Mutating a nanobody against a DUF3006 domain-containing protein

The target was a DUF3006 domain-containing protein from Bacillales, or possibly one domain of it: MGVIFTDYGIEISIENGRYFLNYDEGELVPQFRTIEITFEEAEKAKLSPKDAYEVIIAFQNKELREKMKNNE

The starting nanobody, numbered sequentially along its chain, was: QVQLQESGGGLVQAGGSLRLSCAASGSGSRIRAMGWYRQAPGKQRELVAAIYLLNFTDYANSVKGRFTISRDNAANTVYLQMNSLKPEDTAVYYCNVAAYNRGGLVDMYWGQGTQVTVSS

Structure prediction before any mutation:
């Protein structure tokens, strides 16, 4: 439960050796979400807002792809 | 919730082309992925093509190079351009969208299906 990074609208934390990213996925109204990421993804997300966006989008696309494939 | 309106199916000769359209209404800002499935009689439903955030796409191996999926985000509409059609492409094609709900989960919405028949 240790926050290691807070900037440009995201928060990265460590709990029991696992990394988490908190971000706002809302469009008109804030809707915060926390997802589990790897160490490498955490390092990338800290580099810039664009890099953080790419980490978030990759997670969302992985989730969506899995859902679409399981719907066969 | 999300309402889907499919169009563009029909009868076409082998080697021909069709373009399917599917317009979504009701919750457009939460739609994250859109796609097309097909099911032929006696066969399992299969994912034909999907388009995700930042326009990443997936295609079934059987349609690669012949079918192209695209989307118009302003109109919340997905298209499937089907070229070089074969009798094996004969099926009911279903539009599908994946949208995040308020709990952060993915809900799936289905169209009613449109028949595509490819004659030899």
């Amino acid at each position: 439960m240790g926050v290691i990074f807070t900037d440009y609208g995201i928060e990265i934390s460590i709990e029991n050796g696992r990394y988490f990213l908190n971000y706002d996925e809302g469009e008109l109204v804030p809707q915060f979400r926390t997802i589990e990421i790897t160490f490498e993804e955490a390092e990338k997300a800290k580099l810039s807002p664009k890099d953080a966006y790419e980490v978030i989008i990759a997670f969302q696309n992985k989730e969506l792809r899995e859902k679409m494939k399981n719907n066969e | 919730q999300v309402q889907l309106q499919e169009s563009g199916g029909g009868l076409v000769q082998a080697g021909g082309s069709l373009r399917l359209s599917c317009a979504a209404s009701g919750s457009g800002s939460r739609i994250r992925a859109m796609g097309w499935y097909r099911q032929a009689p006696g066969k399992q439903r299969e994912l034909v093509a999907a388009i995700y955030l930042l326009n990443f796409t997936d295609y079934a191996n059987s349609v690669k190079g012949r079918f192209t999926i695209s989307r118009d985000n302003a109109a919340n509409t997905v298209y499937l351009q089907m070229n070089s059609l074969k009798p094996e492409d004969t099926a009911v094609y279903y539009c599908n969208v994946a949208a995040y709900n308020r709990g952060g989960l993915v809900d799936m919405y289905w169209g009613q299906g449109t028949q595509v028949t490819v004659s030899s």

All the structures and binding effects here came from computation, not measurement.

Step 1. When Tyr52His/Asn96Asp was introduced into the starting design, predicted binding declined sharply. The binder's Tyr52, in CDR2, had rested against Leu64 and Arg65 on a target helix, while Asn96 in CDR3 had only grazed the target. The variant could not be placed reliably, so the loss could not be traced to either mutation.

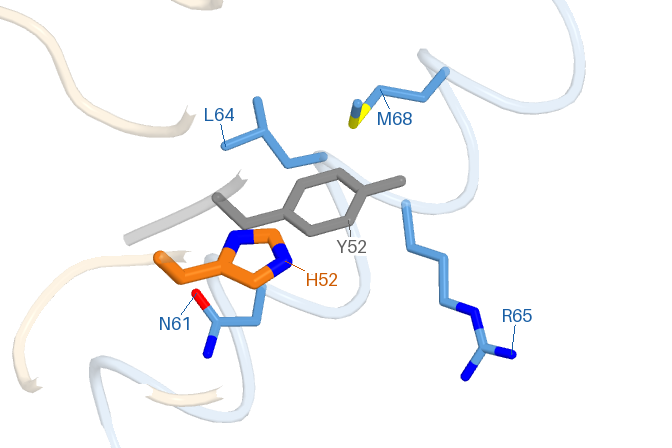
Tyr52His is shown near target Leu64 and Arg65, with the old side chain gray, the new one orange and target residues blue. Dashes in these pictures mark polar contacts in a single prediction; the text goes by what most predictions agree on, which may be fewer bonds.

Step 2. Tyr52Trp/Asp58Leu was predicted to be strongly affinity-reducing. In CDR2, Asp58 had formed a salt bridge with target Arg65, which leucine cannot do, and tryptophan may have been too bulky at position 52. Without a dependable model of the complex, both explanations remained guesses.

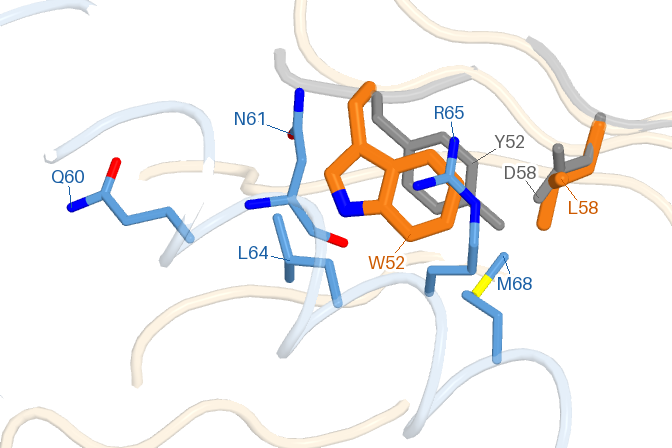
Tyr52Trp/Asp58Leu is overlaid on the earlier pose, beside target Leu64 and Arg65.

Step 3. The interaction made by the Gly35Asp/Ala50Arg variant lost much of its predicted strength. Gly35 in CDR1 and Ala50 in CDR2 had both sat just within reach of target Met68. No clear binding mode emerged, perhaps because larger, charged side chains fitted poorly around that hydrophobic methionine.

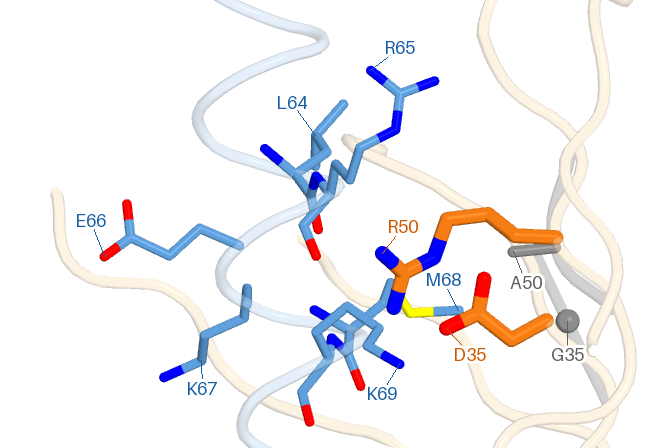
Gly35Asp/Ala50Arg is overlaid on the earlier pose, near target Leu64 through Lys69.

Step 4. With Gly35Val/Val106Tyr, predicted binding held steady, and the starting design stayed in place. Val35 settled against target Met68. In CDR3, Tyr106 kept valine's contacts with target Leu64 and Lys67 and added hydrogen bonds to Glu63 and the Gln60 backbone. However, the binder's Arg32 and Leu53 drew away from target Leu64, possibly cancelling those gains.

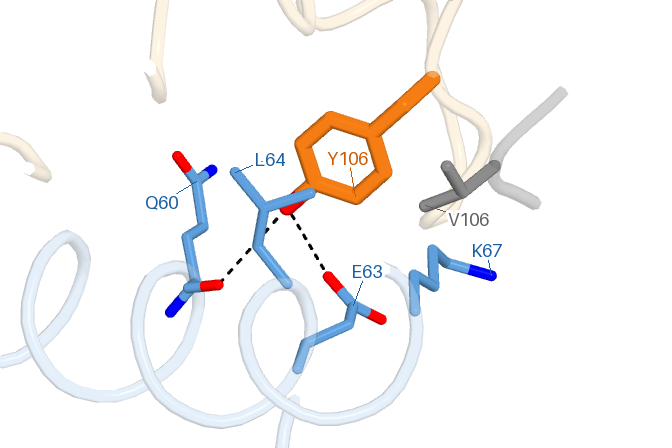
Val106Tyr is shown with target Gln60, Glu63, Leu64 and Lys67.

Step 5. Arg30Leu/Leu53Gly came out as severely affinity-reducing in the prediction. Arg30 in CDR1 had hydrogen-bonded to target Gln31, and Leu53 in CDR2 had nestled among target Ile57, Gln60 and Leu64. The variant's placement was uncertain, but glycine would have left no side chain to cover that largely hydrophobic patch.

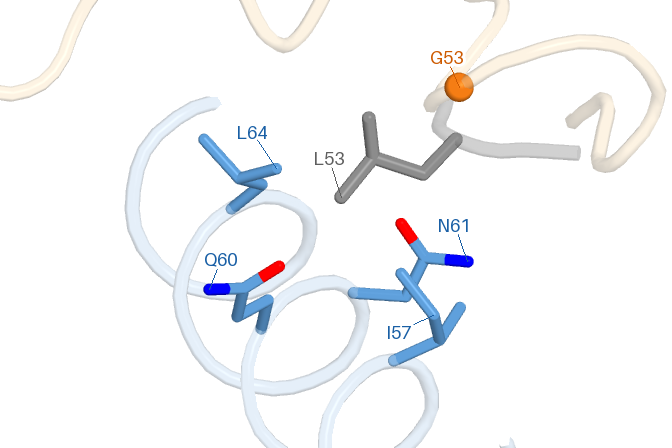
Leu53Gly is overlaid on the earlier pose, beside target Ile57, Gln60, Asn61 and Leu64.

Step 6. The Tyr52Asp/Gly104Arg variant made a far weaker predicted interaction, with no trustworthy pose. Aspartate replaced the ring beside target Leu64 with a small, charged group. Gly104 in CDR3 had only skimmed target Glu25, Arg33 and Glu63, and what arginine did there was unknown.

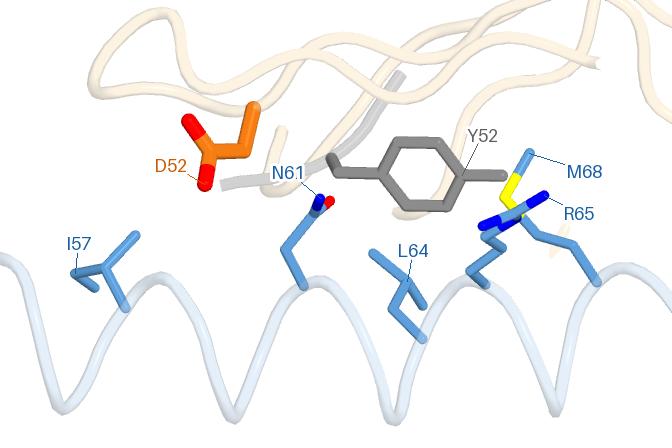
Tyr52Asp is shown with target Asn61, Leu64, Arg65 and Met68.

Step 7. When Tyr52Asp/Gly104Gln was introduced, predicted binding again fell steeply, and the complex remained ill-defined. Swapping arginine for neutral glutamine at binder position 104 brought no rescue. This suggested that losing the ring against target Leu64 and Arg65 was the shared problem, although Tyr52Asp was never tried alone.

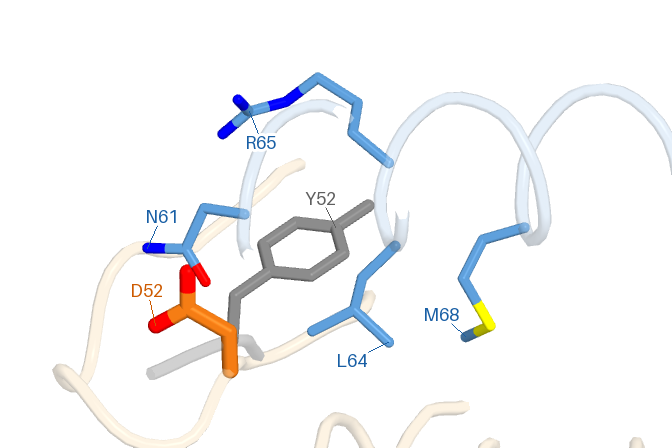
Tyr52Asp is overlaid on the earlier pose, near target Leu64 and Arg65.

Step 8. Ser29Asp/Arg102Gln was predicted to be affinity-neutral and was not kept. In CDR1, Asp29 lost serine's faint contact with target Glu27, while the binder's Arg30 came to lie against that glutamate. In CDR3, Gln102 turned a marginal contact with target Gln31 into a backbone hydrogen bond, without evident net benefit.

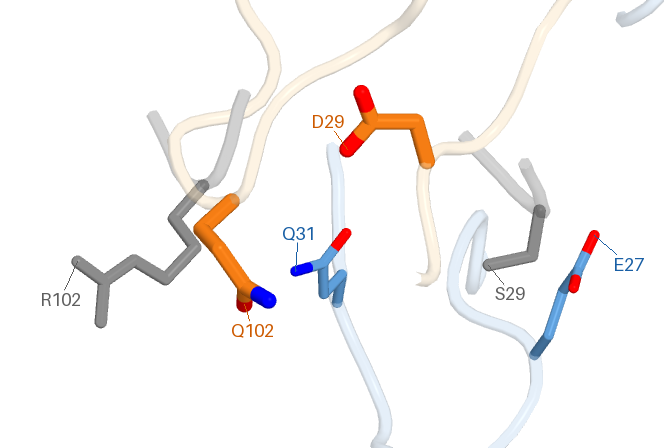
Ser29Asp/Arg102Gln is shown with target Glu27 and Gln31.

Step 9. The modelled interaction of the Phe56Leu/Asp58Tyr variant lost strength against the starting design. Position 56 in CDR2 was peripheral before and after. Tyr58, however, gave up the salt bridge to target Arg65 and merely brushed Lys69, making the missing charge pair a plausible cause.

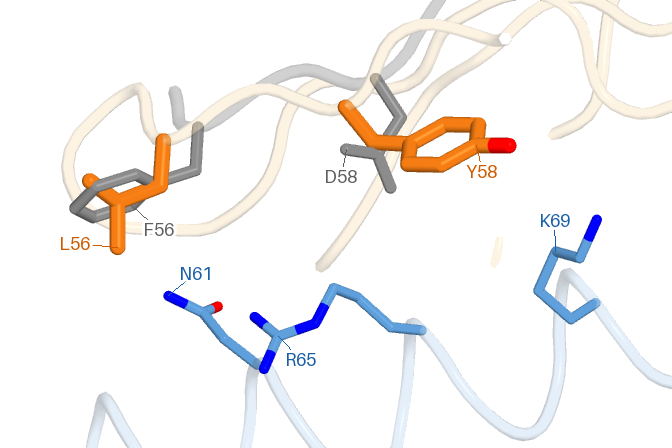
Phe56Leu/Asp58Tyr is shown with target Asn61, Arg65 and Lys69.

Step 10. When Arg30His/Leu53Ile was introduced, predicted binding hardly moved, so the starting design remained the best so far. His30 lay against target Glu27 in place of arginine's hydrogen bond to Gln31. Ile53 preserved leucine's contacts, including the backbone hydrogen bond to target Asn61, suggesting that either branched hydrophobic residue suited this spot.

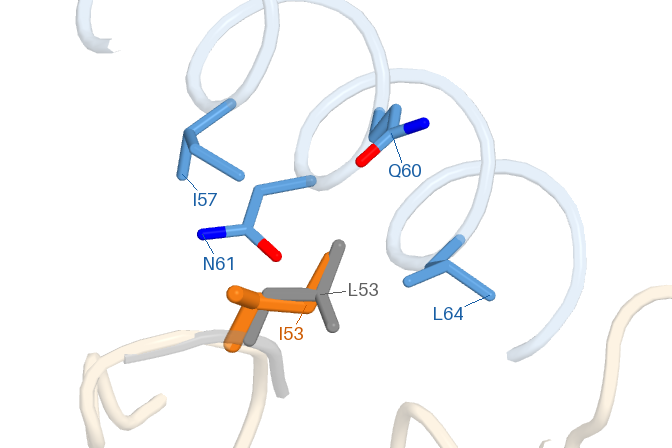
Leu53Ile is shown with target Ile57, Gln60, Asn61 and Leu64.

Step 11. Tyr52Phe/Val106Ile was computed to be affinity-enhancing and gave the new best design so far. Phe52 retained contact with target Leu64 and Arg65 and also reached Asn61 and Met68. Ile106 added target Glu63 to Leu64 and Lys67, and the binder's Ala50 closed in on target Met68. Dropping a hydroxyl and adding a carbon may have improved the nonpolar fit along the helix, though the contributions were not separated.

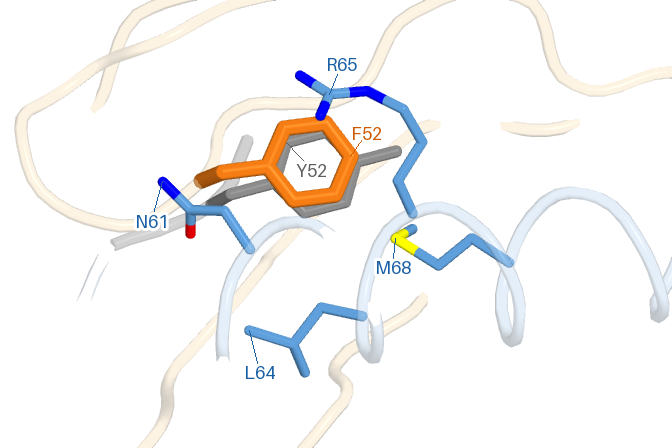
Tyr52Phe is shown with target Asn61, Leu64, Arg65 and Met68.

Step 12. The Arg32Lys/Met108Asp variant kept about the predicted strength of the step 11 design and was set aside. In CDR1, Lys32 touched target Leu64 as arginine had. In CDR3, Met108 had lain across target Lys67, Met68 and Asn71, whereas Asp108 formed a salt bridge with Lys67 and a hydrogen bond to Asn71. This looked like an even trade of packing for polar bonds.

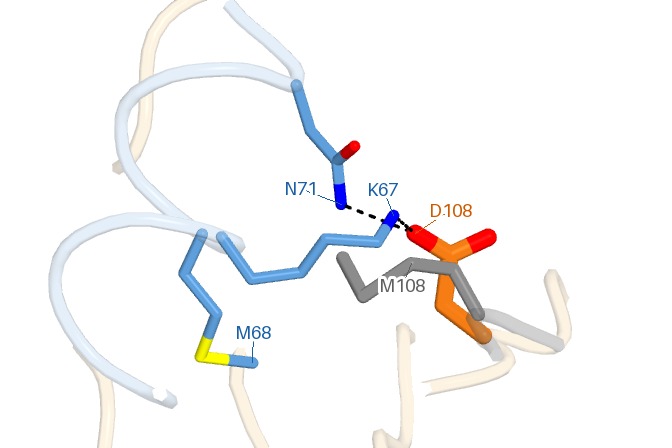
Met108Asp is shown with target Lys67, Met68 and Asn71.

Step 13. When Ile106Leu/Met108Asp went into the step 11 design, predicted binding declined. Asp108 made the same polar bonds as before, but Leu106 lost isoleucine's contact with target Glu63, and the binder's Leu53 slipped off target Gln60. Side-chain shape at position 106 may have mattered, though this variant also lacked the Lys32 of step 12.

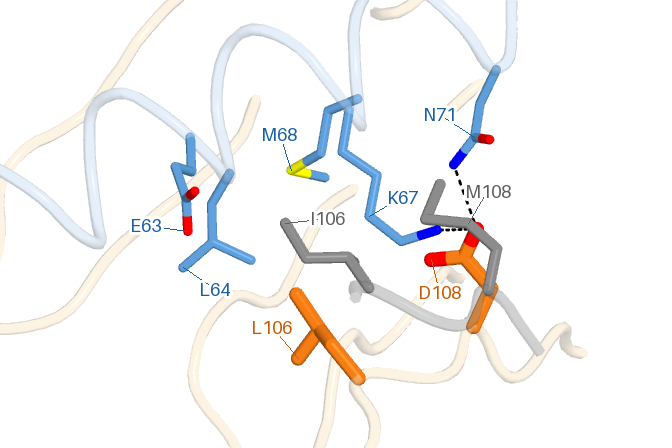
Ile106Leu/Met108Asp is shown with target Glu63, Leu64, Lys67 and Asn71.

Step 14. The prediction for Gly35Asn/Leu54Ile was a large reduction in affinity. In CDR2, Ile54 kept contact with target Tyr53 and Ile57 and added target Glu54, while Asn35 scarcely met target Met68. Yet the nanobody shifted: its Arg32 and Ala33 left target Leu64, and its framework Tyr37 lost a hydrogen bond to the target's Met68 backbone. Either mutation could have driven that movement.

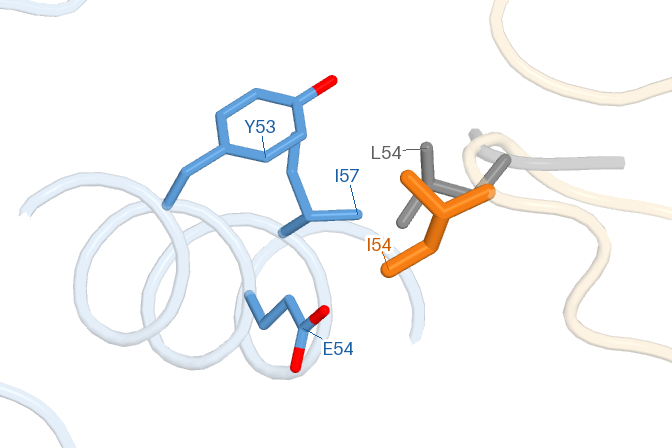
Leu54Ile is shown with target Tyr53, Glu54 and Ile57.

Step 15. The interaction made by the Arg30Gly/Gly104Asp variant was predicted to weaken. In the best design so far, Arg30 formed a salt bridge with target Glu27, which glycine removed. Asp104 made only a glancing contact with target Arg33. Losing a positive charge and adding a negative one may both have been unfavorable near the target's acidic Glu25 and Glu27.

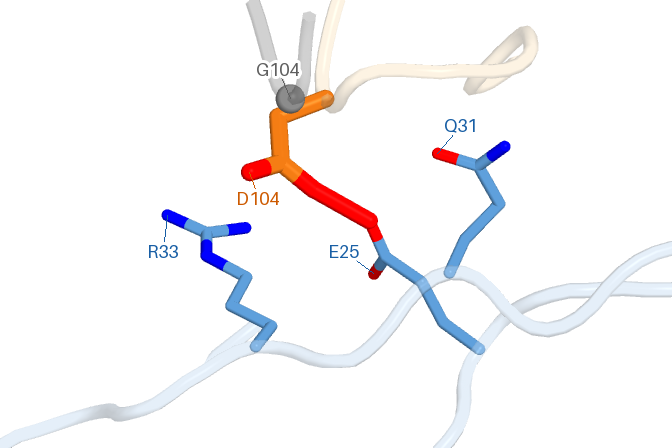
Gly104Asp is shown with target Glu25, Gln31 and Arg33.

Step 16. When Arg32Lys/Gly104Trp was introduced, predicted binding improved, and both mutations were carried forward. Where glycine had hardly reached the target, Trp104 spread over its Tyr23, Glu25, Gln31, Phe32 and Arg33 and hydrogen-bonded to the Phe32 backbone. The binder's Lys32 gained a salt bridge with target Glu25. The broad indole probably suited this surface of strands and loop, although the lysine may have shared the credit.

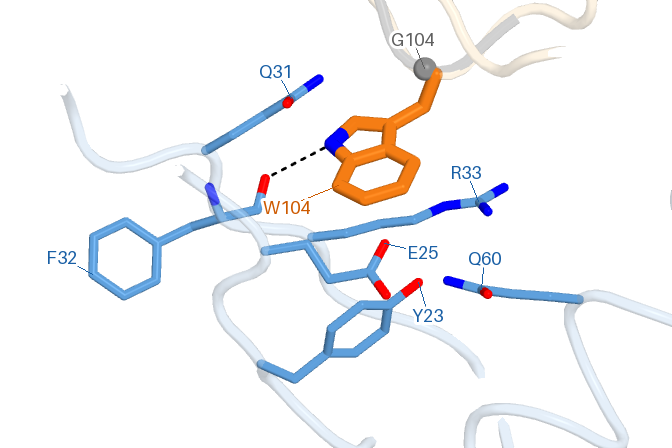
Gly104Trp is shown with target Tyr23, Glu25, Gln31, Phe32 and Arg33.

Step 17. Arg30Lys/Met108Asp was predicted to enhance affinity over the step 16 design and was kept. Lys30 maintained the salt bridge to target Glu27 and lay closely against it. Asp108 again bonded to target Lys67 and Asn71, and the binder's Lys32 and Tyr37 gained hydrogen bonds to target Gln60 and Asn71, respectively. Since Met108Asp had also appeared in neutral and unfavorable pairs, the gain may have depended on Lys30 or on the newer background.

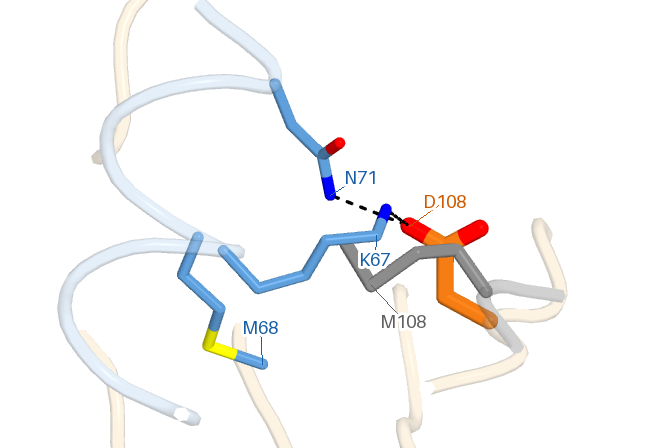
Met108Asp is shown beside target Lys67, Met68 and Asn71.

The best design overall carried Arg30Lys/Arg32Lys/Tyr52Phe/Gly104Trp/Val106Ile/Met108Asp and had a confidently modelled interface. It was predicted to bind far better than the start, and its sequence was: QVQLQESGGGLVQAGGSLRLSCAASGSGSKIKAMGWYRQAPGKQRELVAAIFLLNFTDYANSVKGRFTISRDNAANTVYLQMNSLKPEDTAVYYCNVAAYNRGWLIDDYWGQGTQVTVSS

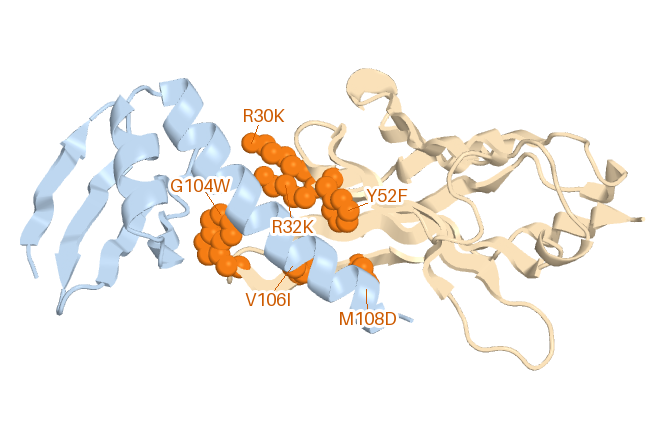
The whole final complex is shown with the target pale blue, the binder pale orange and the side chains that differ from the start as orange spheres.

Taken together, the predictions favored a binder that covered the target helix around Ile57, Leu64 and Met68 with hydrophobic side chains: phenylalanine at binder position 52, leucine or isoleucine at 53, and isoleucine at 106. Tryptophan at 104 extended the interface onto the target's strands, while the framework's Tyr37 and Leu47 held the region around target Met68. Complementary charges bordered this core, with binder Lys30 and Lys32 facing target Glu27 and Glu25, and binder Asp58 facing target Arg65. Aspartate at binder position 108, opposite target Lys67, accompanied a gain only in the last combination.

The predictions disfavored variants that put histidine, tryptophan or aspartate at binder position 52, reduced 30 or 53 to glycine, removed the acid at 58, or brought polar or charged side chains to 35 and 50 beside target Met68. Because mutations were always made in pairs, these preferences remained inferences about the individual positions.